Client: The target is a DUF2442 domain-containing protein, with this sequence: MTPRVKAILPTLPSSLTIDWADGRRSTANLTGWIATGGELLAPLRSAGIWETAKVTDYGASVEWEGDDLAIDSYHLYQIAEDQRDFDVDDLRKWQEDIGLSNNEAADFLGVTLRTWNNYRAGTPVSHAVKMLLRASQRDPLLLHAHFRPRRPGRPRHAA

The starting minibinder is: EERKILSQYNIGNYLFRILEYRYNEEEDEYDVVLEVKVKKDGKKYKKEKKLKIKSKEELEKLIEEFRKSGGKEALKILLKER

This is the structural model for those sequences.
């Protein structure tokens, strides 16, 4: 499904507040998109051009004054979702969707179990961990390559 | 005639787009353009290929493959014209 934009408000730096047709509201900072868009997107660094943002094509795109200055609503939605905070509910859903134990989640993310448990209790995830979480949602090969199931337990040394 | 941006993706100096050029209601057929643009040292370069997409389902499939690949599938199609 292609998401549809109902309304936008351009703000600085290079950001949009977005009202989606389904009633949700998002914010997207498009600095990275502009920077990776080379010379073609360079005009969007001008605040005067940035402020010309408008919804086009019945909400399927956003365009600015100039040539080739547009973003489709699907791409915009994906950027906004990637930038959204990754909170405790997001972590719980991520863990449940994959079926990871707490130890397995900590191992995959490269953090200690204590750090993982702190995240589950509401400690904000680090920037690097957030990026890994988002990437793992979009690319299942990350889990294929790096998930290590915990082996069946060995008998503990009782003495 | 008006061209709609059905999807686009930007990375580096490259801009990849799927554009709808014309829809023929009687044939349920889309005239579609795959486009890549690059700007380097102040000059723009463009390559495009026109396609006739015979159904809305095929168009939706093209768009989905474009989105999954970040434009790489469109580039493969464009390069087959060498």
């Amino acid at each position: 499904m292609t998401p549809r934009v109902k309304a936008i408000l351009p703000t600085l730096p290079s950001s949009l507040t977005i009202d989606w047709a389904d009633g949700r509201r998002s914010t997207a900072n498009l600095t990275g998109w502009i920077a990776t868009g080379g010379e073609l997107l360079a005009p969007l660094r001008s605040a005067g051009i940035w402020e010309t943002a408008k919804v086009t094509d019945y909400g399927a795109s956003v365009e600015w004054e100039g040539d080739d200055l547009a973003i489709d609503s699907y791409h915009l939605y994906q950027i906004a979702e990637d930038q959204r905070d990754f909170d405790v509910d997001d972590l719980r859903k991520w863990q449940e969707d994959i079926g990871l134990s707490n130890n397995e989640a900590a191992d995959f993310l490269g953090v200690t179990l204590r750090t993982w448990n702190n995240y589950r209790a509401g400690t904000p995830v680090s920037h690097a961990v957030k990026m890994l979480l988002r990437a793992s949602q979009r690319d299942p090969l990350l889990l294929h390559a790096h998930f290590r199931p915990r082996r069946p337990g060995r008998p503990r040394h009782a003495a | 005639e008006e061209r709609k941006i059905l999807s686009q993706y930007n990375i580096g100096n490259y801009l990849f787009r799927i554009l709808e050029y014309r829809y023929n209601e009687e044939e349920d057929e889309y005239d579609v353009v795959l486009e890549v643009k690059v700007k380097k040292d102040g000059k723009k370069y463009k390559k495009e290929k026109k396609l006739k997409i015979k159904s809305k389902e095929e168009l939706e499939k093209l768009i989905e493959e474009f989105r999954k690949s970040g434009g790489k599938e469109a580039l493969k199609i464009l390069l087959k014209e060498r």

Consultant: All the structures and binding effects here are predictions from computer-modelled interfaces, not measurements.

Client: The first variant is K4P. Lys4, in the binder's first strand, rests against the target's Asp57. What does proline do there?

Consultant: It is predicted to be very harmful, and the binder has no reliable placement on the target. Proline removes a positive charge beside an aspartate and lacks the backbone NH that strands use for pairing, so either could be responsible.

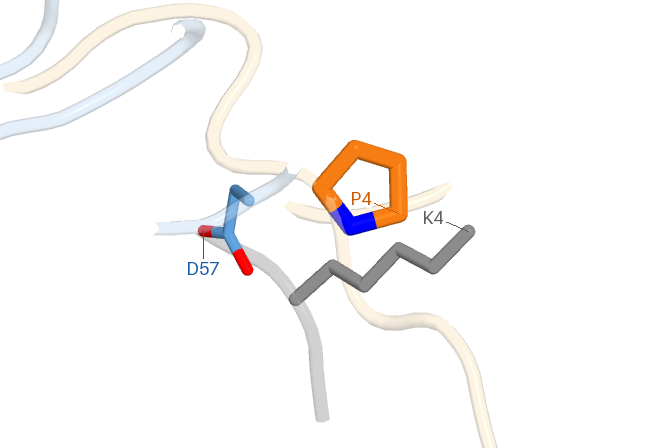
K4P beside the target's Asp57, with the old side chain in gray, the new one in orange and target residues in blue. In every panel, a dashed line is a polar contact in that particular model; the text goes by what most predictions agree on, which may be fewer bonds.

Client: What about Q8R, I11T, V38T and R67H together? The binder's Gln8 hydrogen-bonds to the target's Ala70 backbone and, through its own backbone, to Asp72. Ile11 grazes the target's Thr36, Val38 has no lasting contact, and Arg67 lies against the target's Tyr74.

Consultant: The combination is predicted to be harmful. No dependable complex emerges, and the blame cannot be divided among the mutations.

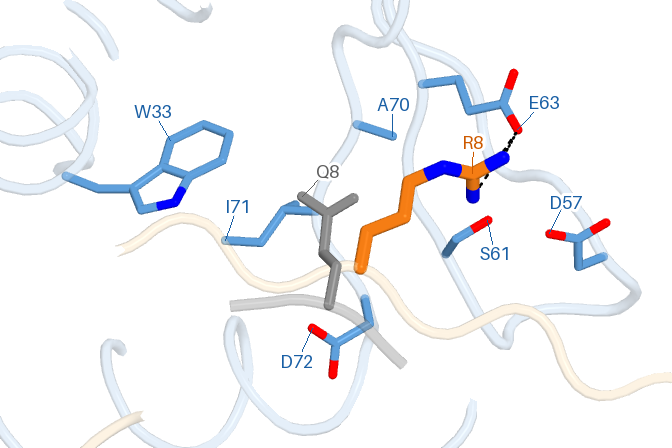
Q8R with nearby target residues, including Ala70, Ile71 and Asp72.

Client: And K76E? Lys76 sits in the binder's second helix, with no consistent target contact.

Consultant: The prediction is that it is harmful, leaving the binding arrangement uncertain. The contacts don't explain why.

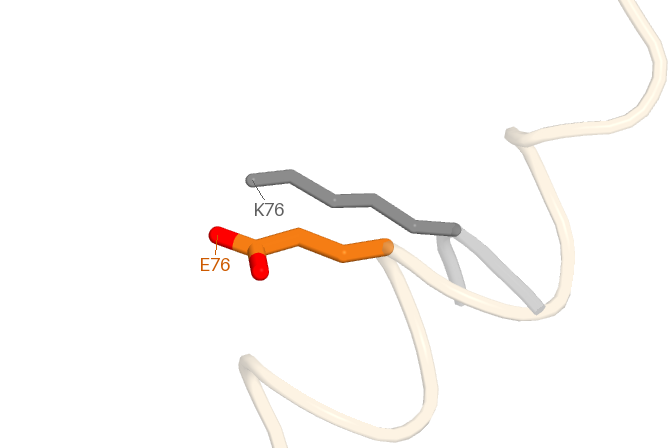
K76E, with no target residue close enough to draw.

Client: Q8A trims the first-strand glutamine that bonds to the target's Ala70 and Asp72. How does it fare?

Consultant: It is predicted to be harmful, with no trustworthy docking. Alanine retains the backbone groups but cannot make a side-chain hydrogen bond, which suggests that glutamine's amide matters.

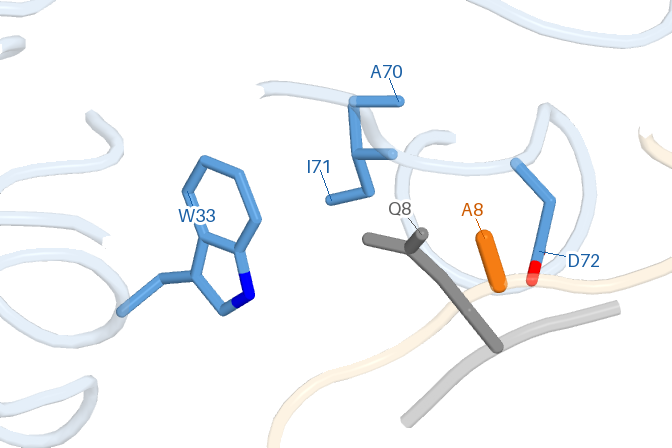
Q8A near the target's Trp33, Ala70, Ile71 and Asp72.

Client: Suppose we combine Y23K, D41E, G70N and K76E. The first three are in binder loops, and of all four old residues only Asp41 reaches the target, brushing Glu39.

Consultant: This set is predicted to be helpful, and the variant becomes the parent, the design that further mutations build on. Glu41 hydrogen-bonds through its backbone to the target's Glu39, and Asn70 bonds to the target's His75. The binder's Ser7 gains a bond to the target's Asp72, and Gln8 pairs backbone to backbone with that residue. Gln8 now rests on the target's Ala70 instead of bonding to it, while hydrogen bonds from the binder's Asn10 and Gly12 to the target's Trp33 and Thr36 disappear. The new bonds may seat the binder better, but no single mutation earns the credit. K76E comes along despite being unfavorable alone.

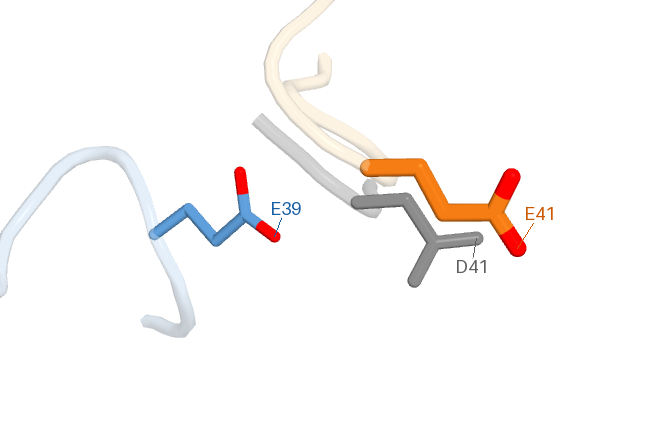
D41E beside the target's Glu39.

Client: What happens with F16Y? Phe16, in the binder's second strand, has no regular contact with the target.

Consultant: The added hydroxyl is predicted to be helpful, so Tyr16 joins the parent. It makes no steady contact either, so any benefit is presumably indirect.

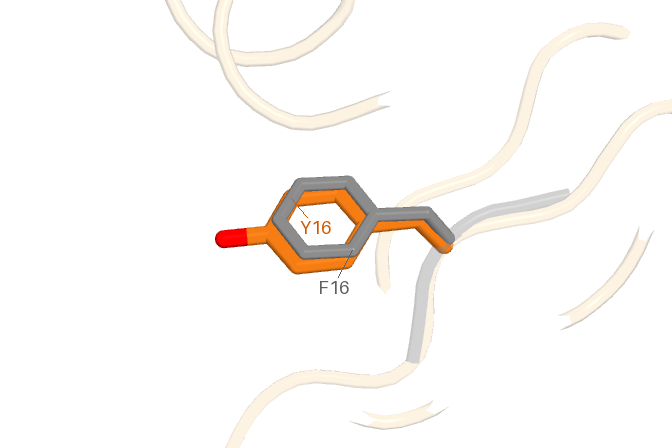
F16Y, with no target residue within drawing range.

Client: Next door, the binder's Arg17 forms a salt bridge with the target's Asp68. What does R17N do?

Consultant: It is predicted to be very harmful, and the complex is no longer well defined. Asparagine is short and neutral, so it probably cannot replace arginine's long, charged reach to that acidic loop.

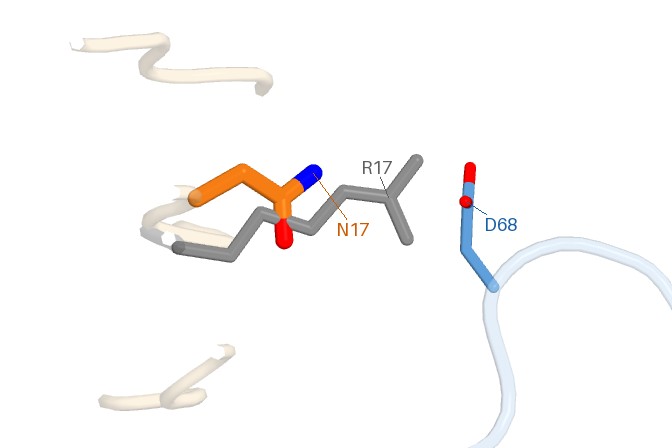
R17N and the target's Asp68.

Client: How about Q8K? In the parent, Gln8 bonds to the target's Asp68 backbone, rests on Ala70 and uses its own backbone to hold Asp72.

Consultant: Lysine there is predicted to be highly harmful. It keeps the contacts with the target's Ala70 and Asp72 and adds a salt bridge to Glu63, but loses the bond to the Asp68 backbone. A new charge pair apparently cannot make up for a well-placed neutral amide.

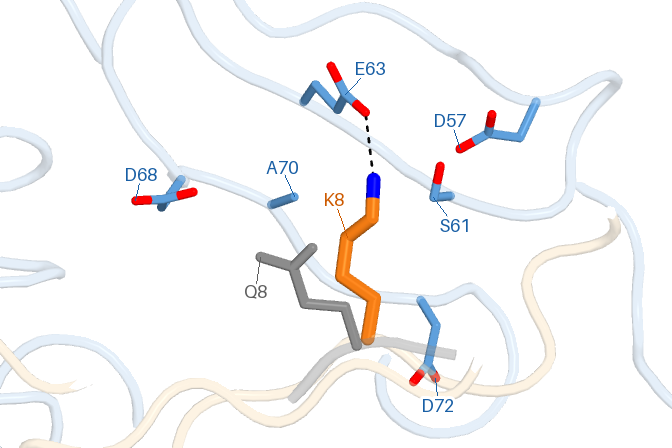
Q8K among target residues including Glu63, Asp68, Ala70 and Asp72.

Client: Tyr9, in the binder's first strand, nestles against the target's Trp33, Ile71, His75 and Ile79. What about Y9L?

Consultant: That mutation is predicted to be very harmful. Leu9 only skims the target's His75. The binder also loses the Ser7 bond and Gln8 backbone pairing with the target's Asp72, along with Asn70's bond to His75, although bonds to the target's Ala70 and Thr36 return. Leucine likely fills this largely hydrophobic patch less well than a broad ring, letting the strand shift.

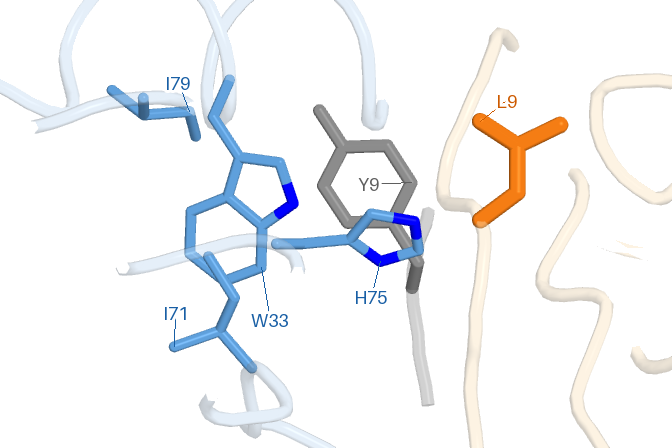
Y9L with the target's Trp33, Ile71, His75 and Ile79.

Client: Consider I18L, K47G and K54N, in the binder's second strand, fourth strand and a loop. None of the old residues stays in contact with the target.

Consultant: Together they are predicted to be helpful, and all three enter the parent. The new residues also lack steady contacts. Elsewhere, the binder's Arg67 gains a backbone hydrogen bond to the target's His75 and loses a bond to Thr2, while the binder's Lys68 settles against the target's Tyr74. A small adjustment of the first helix is plausible, though its cause is not isolated.

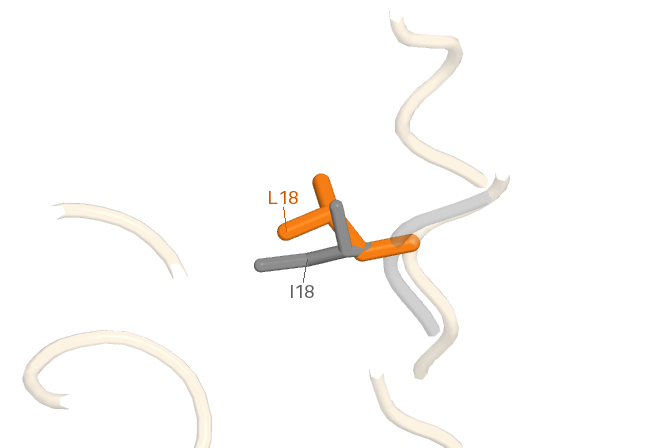
I18L, with no target residue near enough to show.

Client: What of R3K, K40R and K68E? The binder's Arg3 and Lys40 lightly touch the target's Asp57 and Glu39, respectively, and Lys68 has that contact with Tyr74.

Consultant: These are predicted to be strongly harmful as a group. Lys3 has no stable contact, Arg40 still brushes Glu39, and Glu68 hardly reaches Tyr74. The binder's Ile5 loses the target's Asp57 and Glu63, and Gln8 loses its bond to the target's Asp68, though Arg67 regains the target's Thr2. Reduced positive charge may suit this acidic surface poorly, but the mutations cannot be separated.

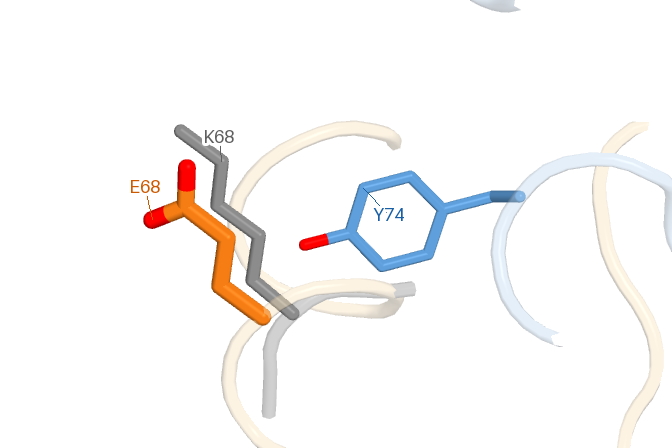
K68E beside the target's Tyr74.

Client: Another variant has I5Y, V38Y and K40R. The binder's Ile5 bonds through its backbone to the target's Asp57 and leans on Glu63. Val38 and Lys40, in the third strand, graze the target's Leu40 and Glu39.

Consultant: This variant is predicted to be very harmful. Tyr5 retains only a faint touch on Asp57, while Tyr38 and Arg40 remain peripheral. The binder's Gln8 bonds to the target's Ser61 instead of Asp68, and Lys68 leaves the target's Tyr74. A bulky ring at position 5 might displace the strand, although the other mutations could contribute.

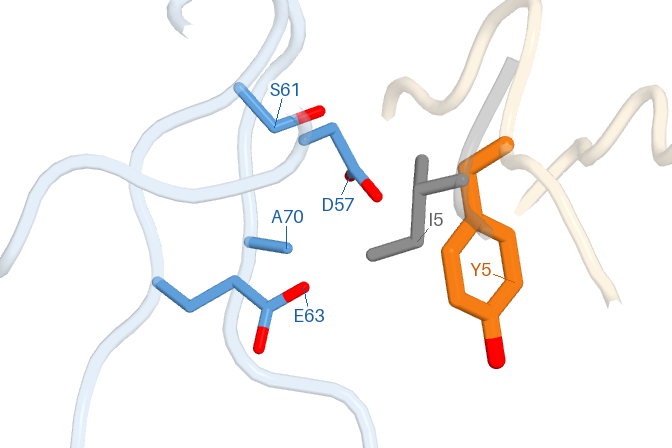
I5Y near the target's Asp57, Ser61, Glu63 and Ala70.

Client: And I5A, Y9F and E41N? Ile5 has those same contacts, Tyr9 sits against the target's Trp33, Ile71 and His75, and Glu41's backbone bonds to the target's Glu39.

Consultant: The trio is predicted to be severely harmful, with no convincing bound position. Losing isoleucine's bulk or tyrosine's hydroxyl could matter, but this does not show how phenylalanine would fare alone.

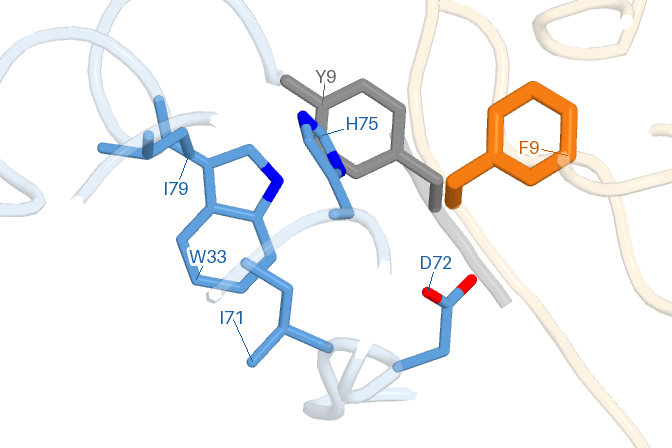
Y9F with target residues including Trp33, Ile71 and His75.

Client: The binder's Asn10 lies against the target's Trp33 and Leu41, with a backbone hydrogen bond to Trp33. How does N10D turn out?

Consultant: Aspartate is predicted to be very harmful, and the binder cannot be placed with confidence. The shape hardly changes, so the likely problem is a negative charge pressed against hydrophobic residues on an already acidic surface.

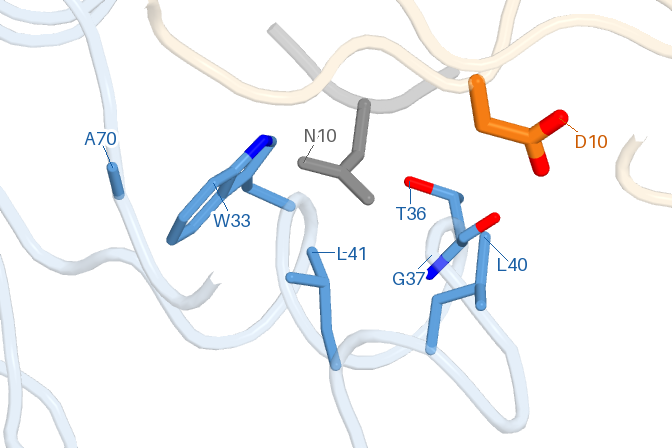
N10D among target residues including Trp33, Leu40 and Leu41.

Client: What if N10F comes with R17Y, K39F and G42N? Asn10 touches the target's Trp33 and Leu41, and Arg17 pairs with its Asp68. The binder's Lys39 lies along the target's Glu39 and Leu40, and Gly42's backbone bonds to that glutamate.

Consultant: The set is predicted to be highly harmful, leaving no reliable contacts to inspect. Losing the Arg17 salt bridge is a plausible contributor, as with R17N, but several contact positions change at once.

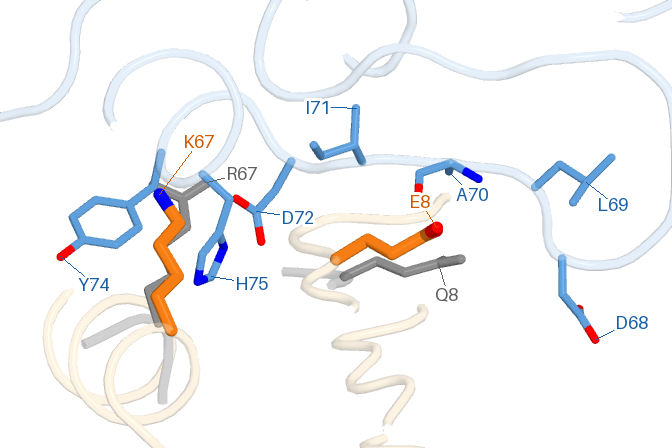
Q8E and R67K, laid onto the parent's pose near the target's Asp68, Asp72, Tyr74 and His75.

Client: That pairing, Q8E and R67K, belongs to a separate variant with K4R and K40I. Gln8 holds the target's Asp68, Ala70 and Asp72, and Arg67 its Tyr74 and His75, while Lys4 and Lys40 brush its Asp57 and Glu39. How does that variant, which precedes the N10F set, fare?

Consultant: It is predicted to be very harmful, with no settled placement. Glu8 would put a negative charge near two target aspartates, which may be repulsive, though its effect is not isolated.

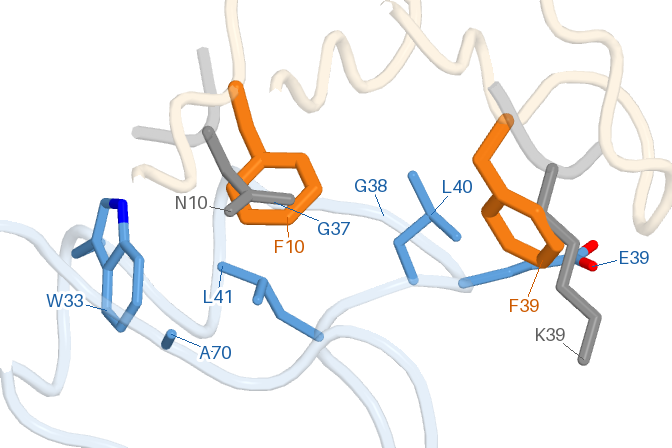
N10F and K39F, laid onto the parent's pose near the target's Trp33, Glu39, Leu40 and Leu41.

Client: How about K44R? Lys44, in the binder's fourth strand, makes a salt bridge with the target's Asp67.

Consultant: The swap is predicted to be harmless, with no clear gain, so the parent keeps lysine. Arg44 pairs with the target's Asp68 instead, suggesting that either positive side chain can serve this acidic loop.

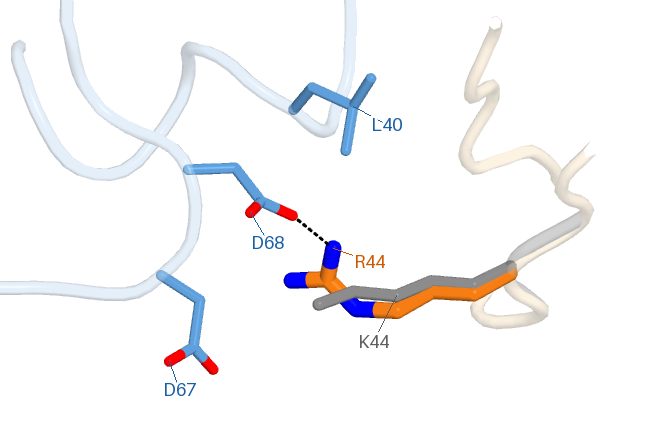
K44R near the target's Leu40, Asp67 and Asp68.

Client: Which design comes out best overall?

Consultant: The one carrying F16Y, I18L, Y23K, D41E, K47G, K54N, G70N and K76E. It is predicted to bind far better than the start, with a confidently modelled interface. Its sequence is: EERKILSQYNIGNYLYRLLEYRKNEEEDEYDVVLEVKVKKEGKKYKGEKKLKINSKEELEKLIEEFRKSNGKEALEILLKER

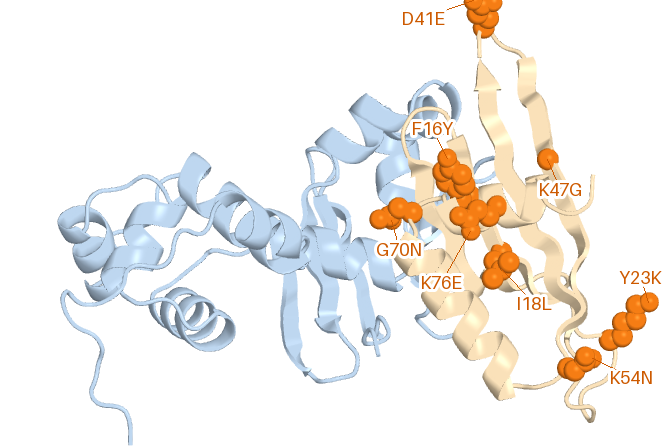
The whole final complex, with the target in pale blue, the binder in pale orange and side chains that differ from the start as orange spheres.

Client: So what does this target want from a binder?

Consultant: The predictions favor an interface built on the binder's first strand. That means Ile5 against the target's Asp57 and Glu63, Ser7 bonding to its Asp72, and a neutral glutamine at position 8 whose backbone pairs with that aspartate. They favor tyrosine at 9 against the target's Trp33, Ile71 and His75, and an uncharged asparagine at 10 beside its Trp33 and Leu41.

Around that strand, the favored design offers long positive side chains, Arg17, Lys37 and Lys44, to the target's Asp67 and Asp68, with arginine tolerated at 44. The binder's Lys39 and the backbones of Glu41 and Gly42 meet the target's Glu39, while the binder's Arg67, Lys68 and Asn70 engage the target's Tyr74 and His75. Positions outside the interface can matter too. The predictions argue against proline at 4, replacing Gln8, leucine at 9, a negative charge at 10 and a short neutral side chain at 17.